The problem at this site on the ACT domain-containing protein from Alphaproteobacteria was to cover a largely nonpolar surface built from helix, strand and loop. Methionine, proline, valine and aromatic side chains offered surface to bury, while scattered hydroxyl and backbone groups would need water or a hydrogen-bonding partner.

Target sequence: MTAFLGASPVSNYQIVSCFSVSAAVDPSVMPRVMAVFAQLGFVPDKWYSTIDGLDGDKLIIDIQMGGLNGSQAEHLAQSIRQIVQVDTVLTSEKRPLATLAHD

Starting 72-residue minibinder: NNMRYSFQEVVQRSVEVFEFILRNGPRDPEEADRRLRELEEIIDDNPNLSPRQREILRAMLDFLKELRRRLQ

Predicted complex (target, then binder):
């Protein structure tokens, strides 16, 4: 793929990586997820957490961070998946409206 | 009267303290410590948190205290 020429490379400062973490409601989960970011010197832009599920048995952590390339985002997601209490990590990207107006 | 801070709001405040510690903690350790104390008071004095929510927030607070100490 010639994304760096033909598709205008996705700019890390224009793309927001989104992680949706579903985990057991366990006190260690949020510190362990935060530690994954801290070890790389990354600070999330947004972090939203809630206790959800049928009987309040799931901890949902929604994290947004701009400035990550695809390799960094994949590495973070895989690091979070290694946490034993984490069930799933869904990833997505969003492009701010300002990026669209820029071009 | 219900507590002003929801679980989600206290989590967001915890992330703000996390950001401060990583970006400014070594330069301003007194302010980092002040923010940690404030966060602890919010967690302890919030009567509307369930016991499980409080455990989660205290574990996060303990992590932040350790992070602060390690970056000293």

Every structure and outcome described here was computed, and none was measured in a laboratory.

In the starting model, binder helix 1 ran from target Thr50 and Tyr48 past Trp47 to Ala38 and Val43. Binder helix 3 covered target Val25, Pro27 and the helical stretch from Met30 to Ala35. Each mutant was made from, and compared with, the reference, meaning the best design up to that point.

F7L with V11A was predicted to be harmful. In helix 1, Phe7 had rested on target Thr50 and Val11 on target Met30 and Ser49, but the mutant could not be placed with confidence. Both substitutions removed nonpolar bulk, and their separate effects were unknown.

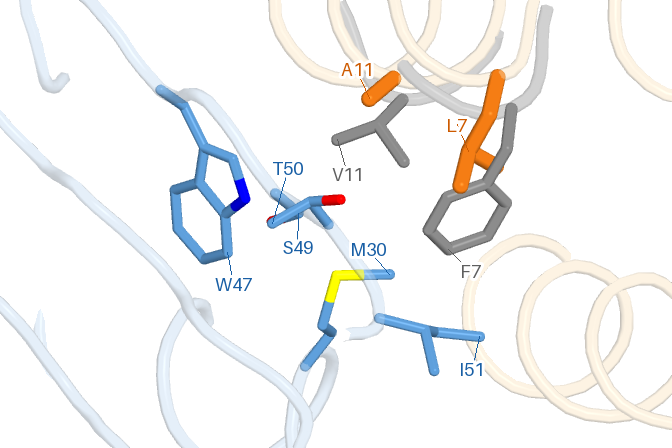
F7L and V11A overlaid on the reference pose near target Met30, Ser49 and Thr50, with old side chains gray, new ones orange and target residues blue. Only one of the repeated predictions is pictured each time, with dashes for its possible hydrogen bonds; the text counts only contacts that most of the models share.

F7E alone was predicted to destabilize the complex. No reliable binding geometry emerged once a carboxylate replaced the ring against target Thr50. Glutamate offers little nonpolar surface and is costly to take out of water, which may explain the loss.

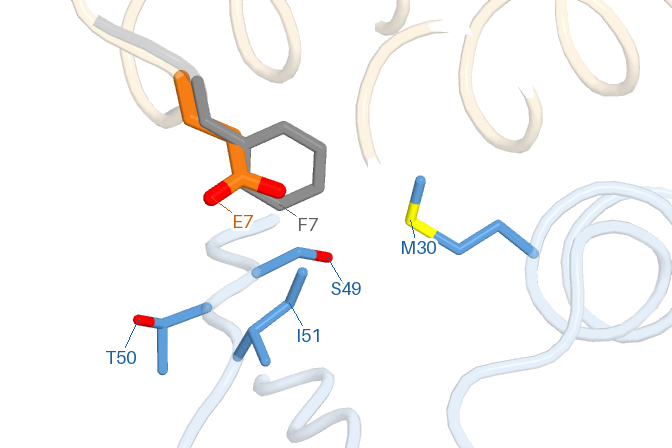
F7E overlaid on the reference pose beside target Ser49, Thr50 and Ile51.

The pair R23F and Q53Y was predicted to be damaging. Arg23 in helix 1 had no consistent partner, and Gln53 in helix 3 only grazed target Ile51. With aromatic rings at both positions the placement became uncertain, a result that the sparse original contacts did not explain.

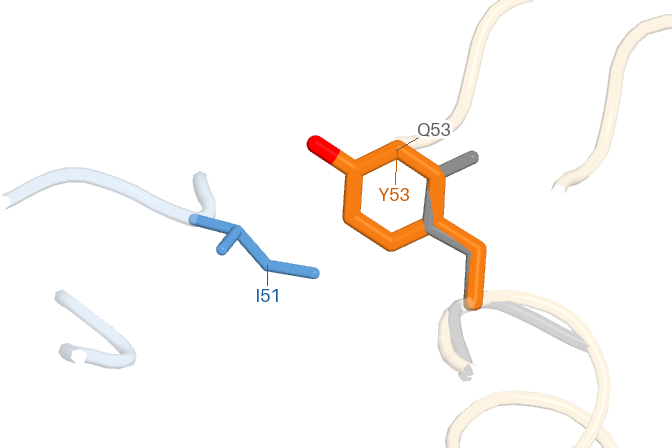
Q53Y overlaid on the reference pose next to target Ile51.

For A59R, the prediction was harmful. The methyl group of Ala59 in helix 3 had sat against target Pro27, and the mutant had no dependable pose. A long, charged side chain probably fitted poorly where the helix approached the proline ring.

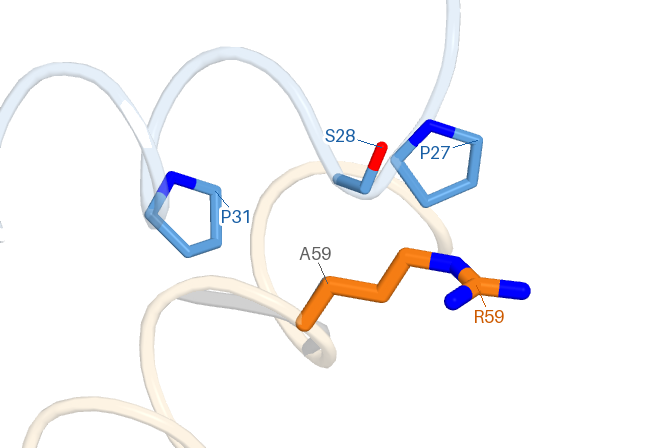
A59R overlaid on the reference pose near target Pro27, Ser28 and Pro31.

L22M was predicted to stabilize the complex substantially. Leu22 in helix 1 had only brushed target Phe42 and Val43, whereas Met22 lay against target Ala38, Gly41 and Val43. The binder shifted, bringing Phe18 onto target Val43 and Arg52 onto target Ile51. The unbranched, flexible methionine apparently followed this junction of helix and loop better than leucine did. This mutant became the reference.

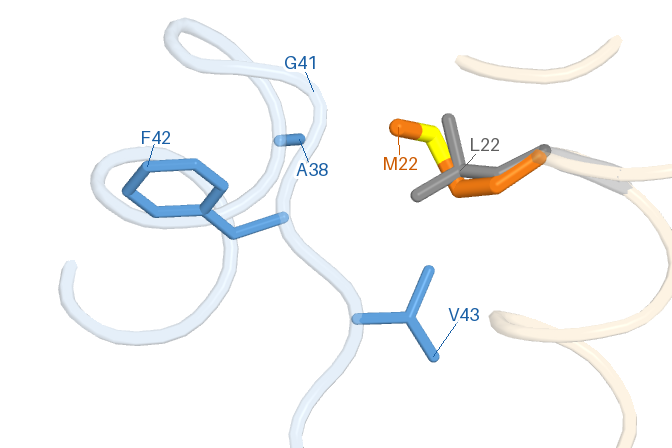
L22M with target Ala38, Gly41, Phe42 and Val43.

Together, Q8I and V11L were predicted to be highly damaging. In helix 1, Gln8 had contacted target Tyr48 and hydrogen-bonded to the Ser49 backbone; Ile8, unable to make that bond, lay on target Thr50 and Ile51. Leu11 kept target Met30 but lost the Trp47 and Ser49 contacts of Val11. Despite new contacts elsewhere, binder Phe18 left target Ala38, Val43 and Pro44, suggesting a disturbance along the helix.

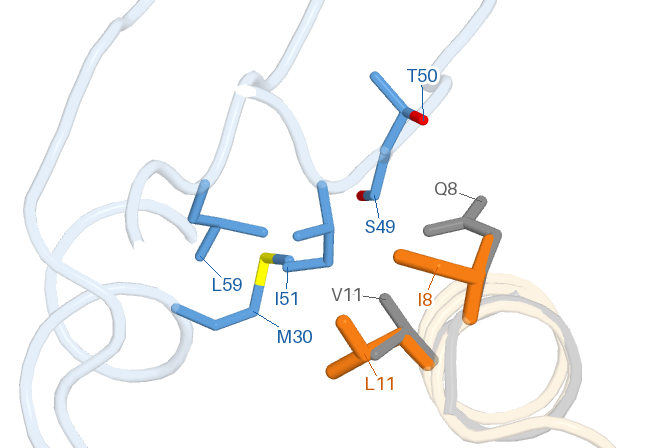
Q8I and V11L near target Met30, Ser49, Thr50 and Ile51, with the old binder laid onto the new pose.

F7Y was predicted to destabilize the complex severely. Phe7 now rested on target Ser49, and Tyr7 kept that contact while adding a hydrogen bond to the same residue. The contacts therefore did not account for the decline, although desolvating the hydroxyl may have cost more than the bond returned.

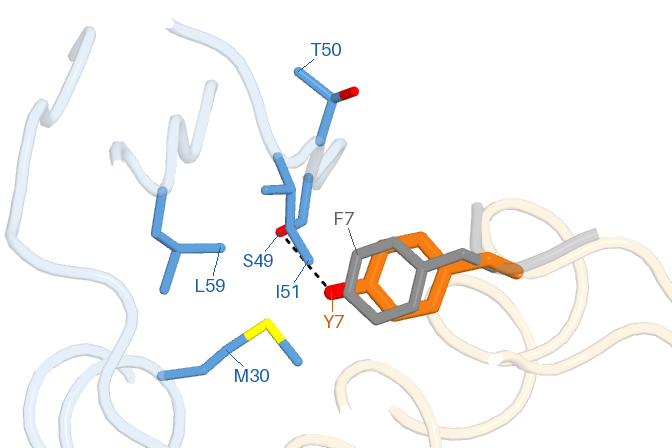
F7Y beside target Ser49, Thr50 and Ile51.

Combining Q8F with E55W was predicted to be very harmful. Phe8 stayed on target Tyr48 but gave up the hydrogen bond to the Ser49 backbone. In helix 3, Trp55 retained the contact of Glu55 with target Pro27 and also reached Val25. Both mutants that replaced Gln8 had lost its bond and fared poorly, although neither isolated that change.

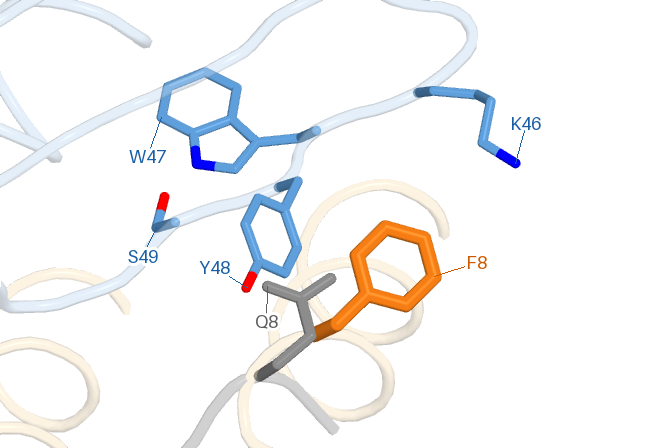
Q8F beside target Trp47, Tyr48 and Ser49.

Q53V with E55R was predicted to be damaging. The binder adopted a different pose, in which Val53 met target Val43, whereas Gln53 had been at the edge of target Ile51. Arg55 had no stable partner in place of target Pro27. Either the lost amide or the charge reversal could have prompted the rearrangement.

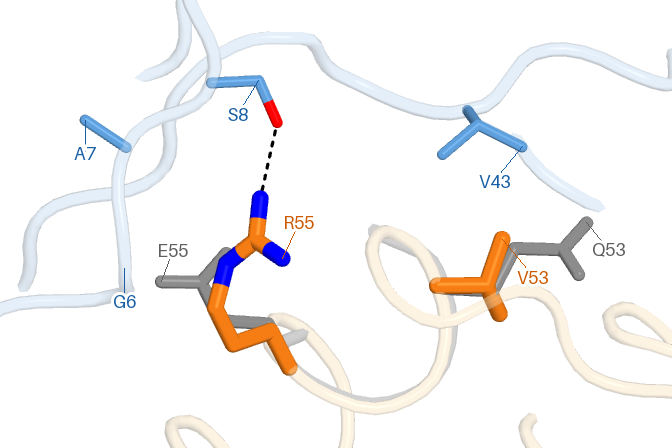
Q53V and E55R with target Gly6, Ala7, Ser8 and Val43, the old binder laid onto the new pose.

On its own, F7L was predicted to be strongly harmful. Leu7 contacted target Ile51 rather than Ser49. Binder Arg23 gained target Val43 and binder Arg52 bonded to the Val25 backbone, but Arg52 left target Ile51 and binder Phe18 left Val43 and Pro44. With the glutamate and tyrosine results, this suggested that position 7 favored a flat ring without a polar group.

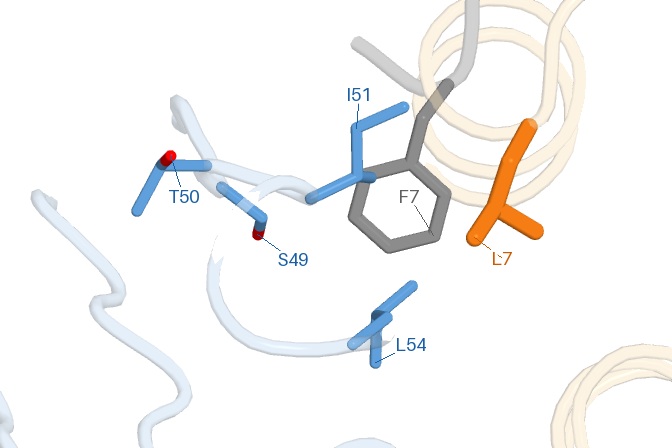
F7L near target Ser49, Thr50 and Ile51.

The substitutions I56E and M60Y were predicted to destabilize the complex greatly. In helix 3, Ile56 had covered target Met30 and Ile51, and Met60 had covered target Met30 and Met34. The mutant yielded no trustworthy arrangement. A charge and a rigid phenol had entered a nonpolar patch together, and either might have disrupted it.

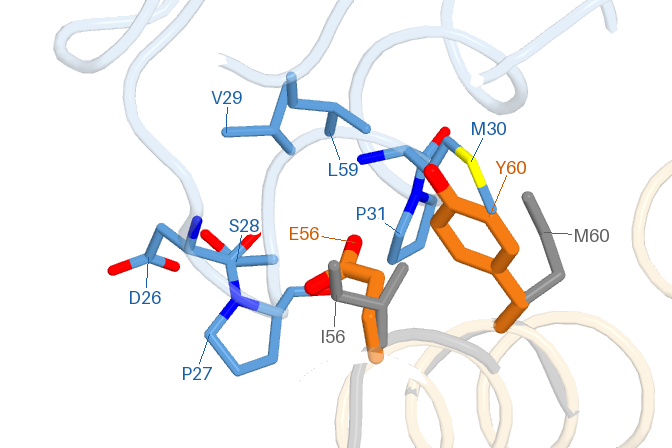
I56E and M60Y overlaid on the reference pose near target Pro27, Met30 and Pro31.

A large destabilization was predicted for R52D. Arg52 in helix 3 had lain against target Val25 and Ile51 and hydrogen-bonded to the backbone of target Gly56; with aspartate, the binder's position was unresolved. The short side chain probably could not supply the same packing, and its charge may have been repelled by target Asp55 and Asp57.

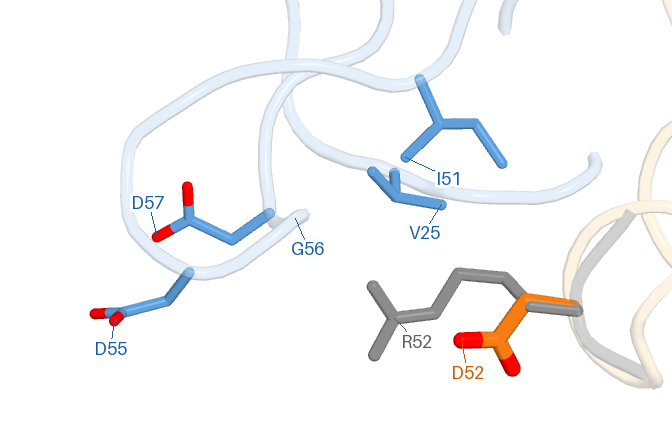
R52D overlaid on the reference pose near target Val25, Ile51, Asp55, Gly56 and Asp57.

F18R was predicted to be severely damaging. From helix 1, Phe18 had spanned target Met34, Ala38, Val43 and Pro44. Arg18 kept Met34 and Ala38 and bonded to the target's Phe42 backbone, but released Val43 and Pro44. Binder Met22 also lost target Ala38, and binder Arg52 lost target Ile51. A hydrogen bond seemed a poor exchange for a ring on this hydrophobic surface.

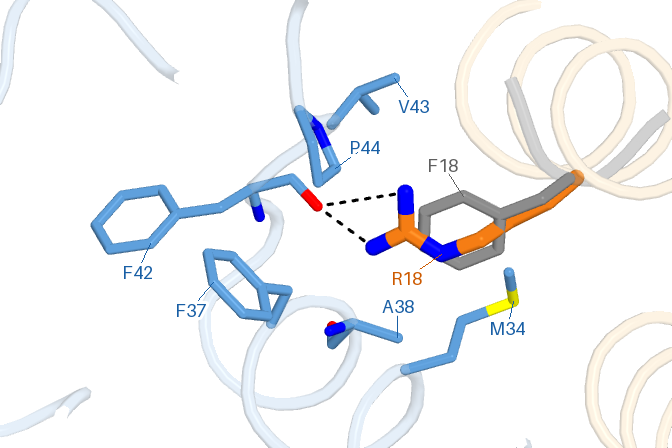
F18R among target Met34, Ala38, Phe42, Val43 and Pro44.

V11I with E19A was predicted to be advantageous. Ile11 kept target Met30 and Ser49, though not Trp47. In helix 1, Ala19 withdrew almost entirely from target Val43, which Glu19 had contacted, and binder Arg23 moved onto it. A larger β-branched side chain or the removal of a charge beside valine could each have helped, so neither could be credited alone. The reference now carried both, along with L22M.

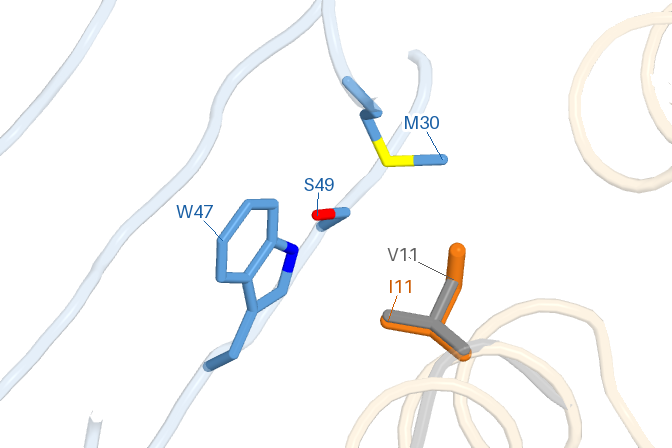
V11I with target Met30, Trp47 and Ser49.

Introducing I11Y and R23V was predicted to be very harmful. Ile11 had contacted target Met30 and Ser49, and Arg23 target Val43, but no convincing complex was modelled for the mutant. Tyrosine may have been too large for its space, or valine too short to replace the arginine.

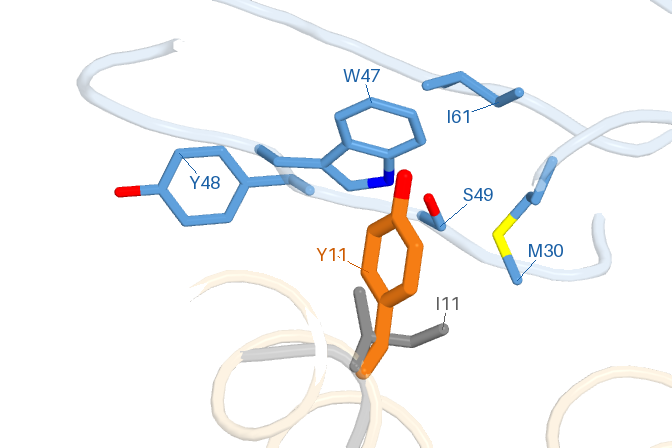
I11Y overlaid on the reference pose near target Met30, Trp47 and Ser49.

R52M was predicted to be tolerated, with essentially no change. In this reference Arg52 contacted only target Val25, and Met52 did the same. Set against the aspartate result, this suggested that a long aliphatic chain mattered more than a positive charge. The reference kept Arg52.

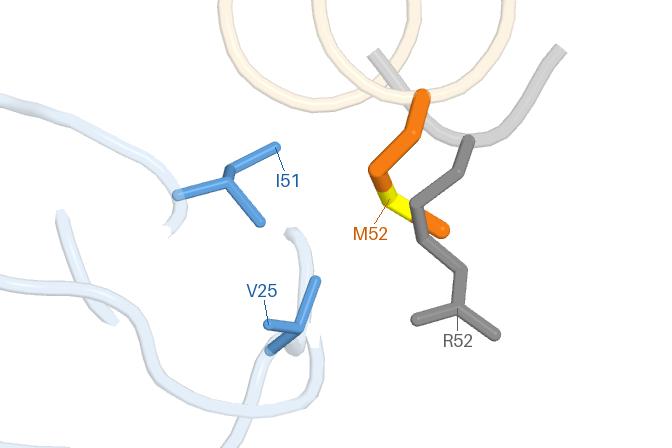
R52M near target Val25 and Ile51.

I11M together with L64A was predicted to destabilize the complex markedly. Ile11 had rested on target Met30 and Ser49, while Leu64 in helix 3 had scarcely reached target Met34. The mutant's docking was unreliable. Methionine may have lacked the shape of isoleucine, or trimming Leu64 may have loosened the binder's own packing.

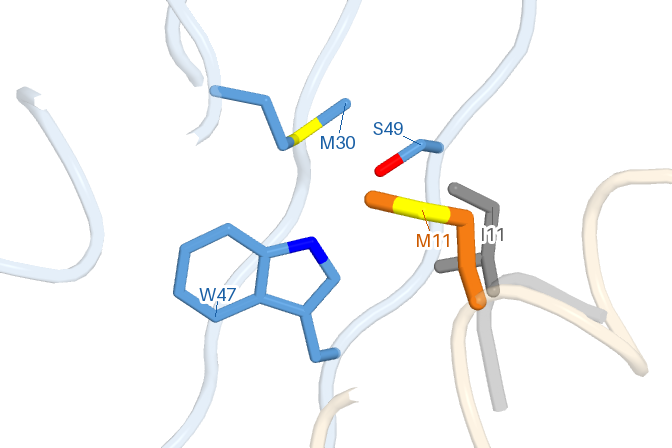
I11M near target Met30, Trp47 and Ser49.

For M22W, the prediction was highly damaging. Trp22 touched the same target residues as Met22, namely Ala38, Gly41 and Val43, and binder Met60 gained target Trp47, so the contacts gave no explanation. The rigid indole may have conformed poorly to a surface that suited a slender chain.

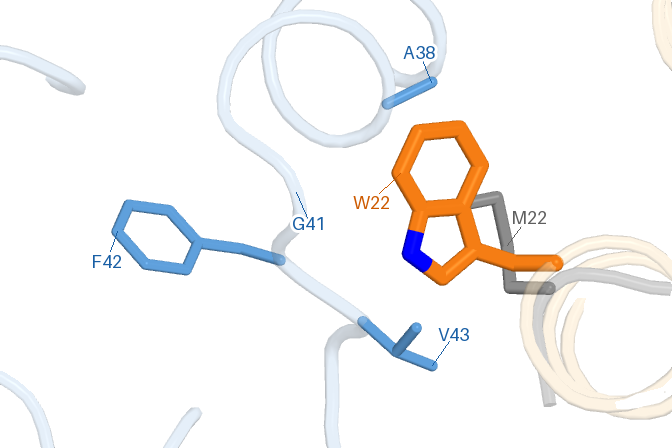
M22W with target Ala38, Gly41, Phe42 and Val43.

R23L combined with M60Y was predicted to be strongly harmful. Leu23 preserved the contact with target Val43, while Tyr60 kept target Met30 but exchanged Met34 for Pro31. Binder Gln12 gained a bond to the target's Trp47 backbone, and binder Ile56 moved from target Ile51 to Pro27. Binder Ile11 and Phe18 lost target Ser49 and Pro44, respectively. Tyrosine may have wedged the helices out of position, but it was never tested alone.

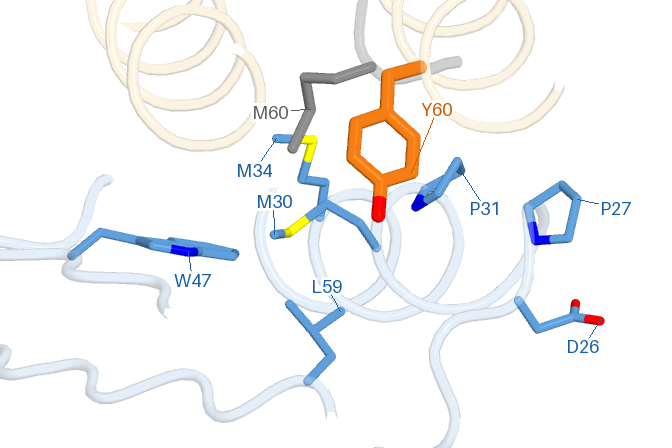
M60Y near target Pro27, Met30, Pro31 and Met34.

The best design overall carried V11I, E19A and L22M. It was predicted to form a far more favorable complex than the starting design, and its interface was modelled with confidence.

Final sequence: NNMRYSFQEVIQRSVEVFAFIMRNGPRDPEEADRRLRELEEIIDDNPNLSPRQREILRAMLDFLKELRRRLQ

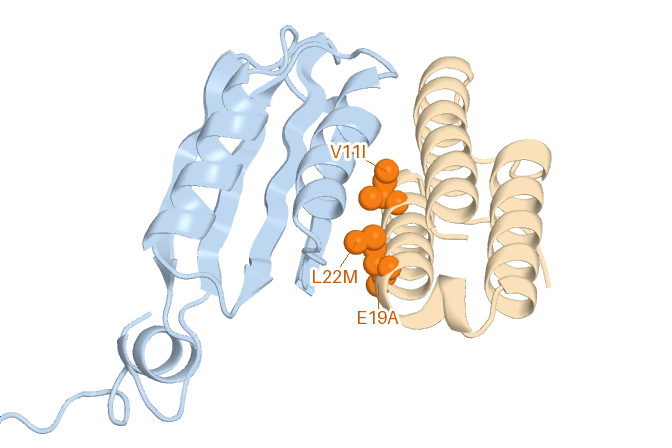
The final complex, with the target pale blue, the binder pale orange and side chains that differ from the start as orange spheres.

The predictions favored a mostly nonpolar face with closely matched shapes. On binder helix 1, single substitutions supported phenylalanine at position 7 beside the target strand, phenylalanine at 18 across target Met34, Ala38, Val43 and Pro44, and flexible methionine at 22 over target Ala38, Gly41 and Val43. Paired substitutions gave weaker support for a hydrogen-bonding glutamine at 8 facing the target's Ser49 backbone, and for isoleucine at 11 on target Met30 together with alanine at 19.

On binder helix 3, the predictions favored a long side chain at 52, arginine or methionine, on target Val25, and a small one at 59 against target Pro27. Nonpolar Ile56 and Met60 covered target Ile51, Met30 and Met34, but were changed only in pairs. Binder Val15 on target Trp47 and binder Phe63 on target Pro31, Met34 and Ala35 completed the face and were never varied.

The predictions disfavored glutamate at binder position 7, arginine at 18 or 59, aspartate at 52, leucine or tyrosine at 7, and tryptophan at 22. Added hydrogen bonds or bulk did not make up for replacing a side chain that already fitted.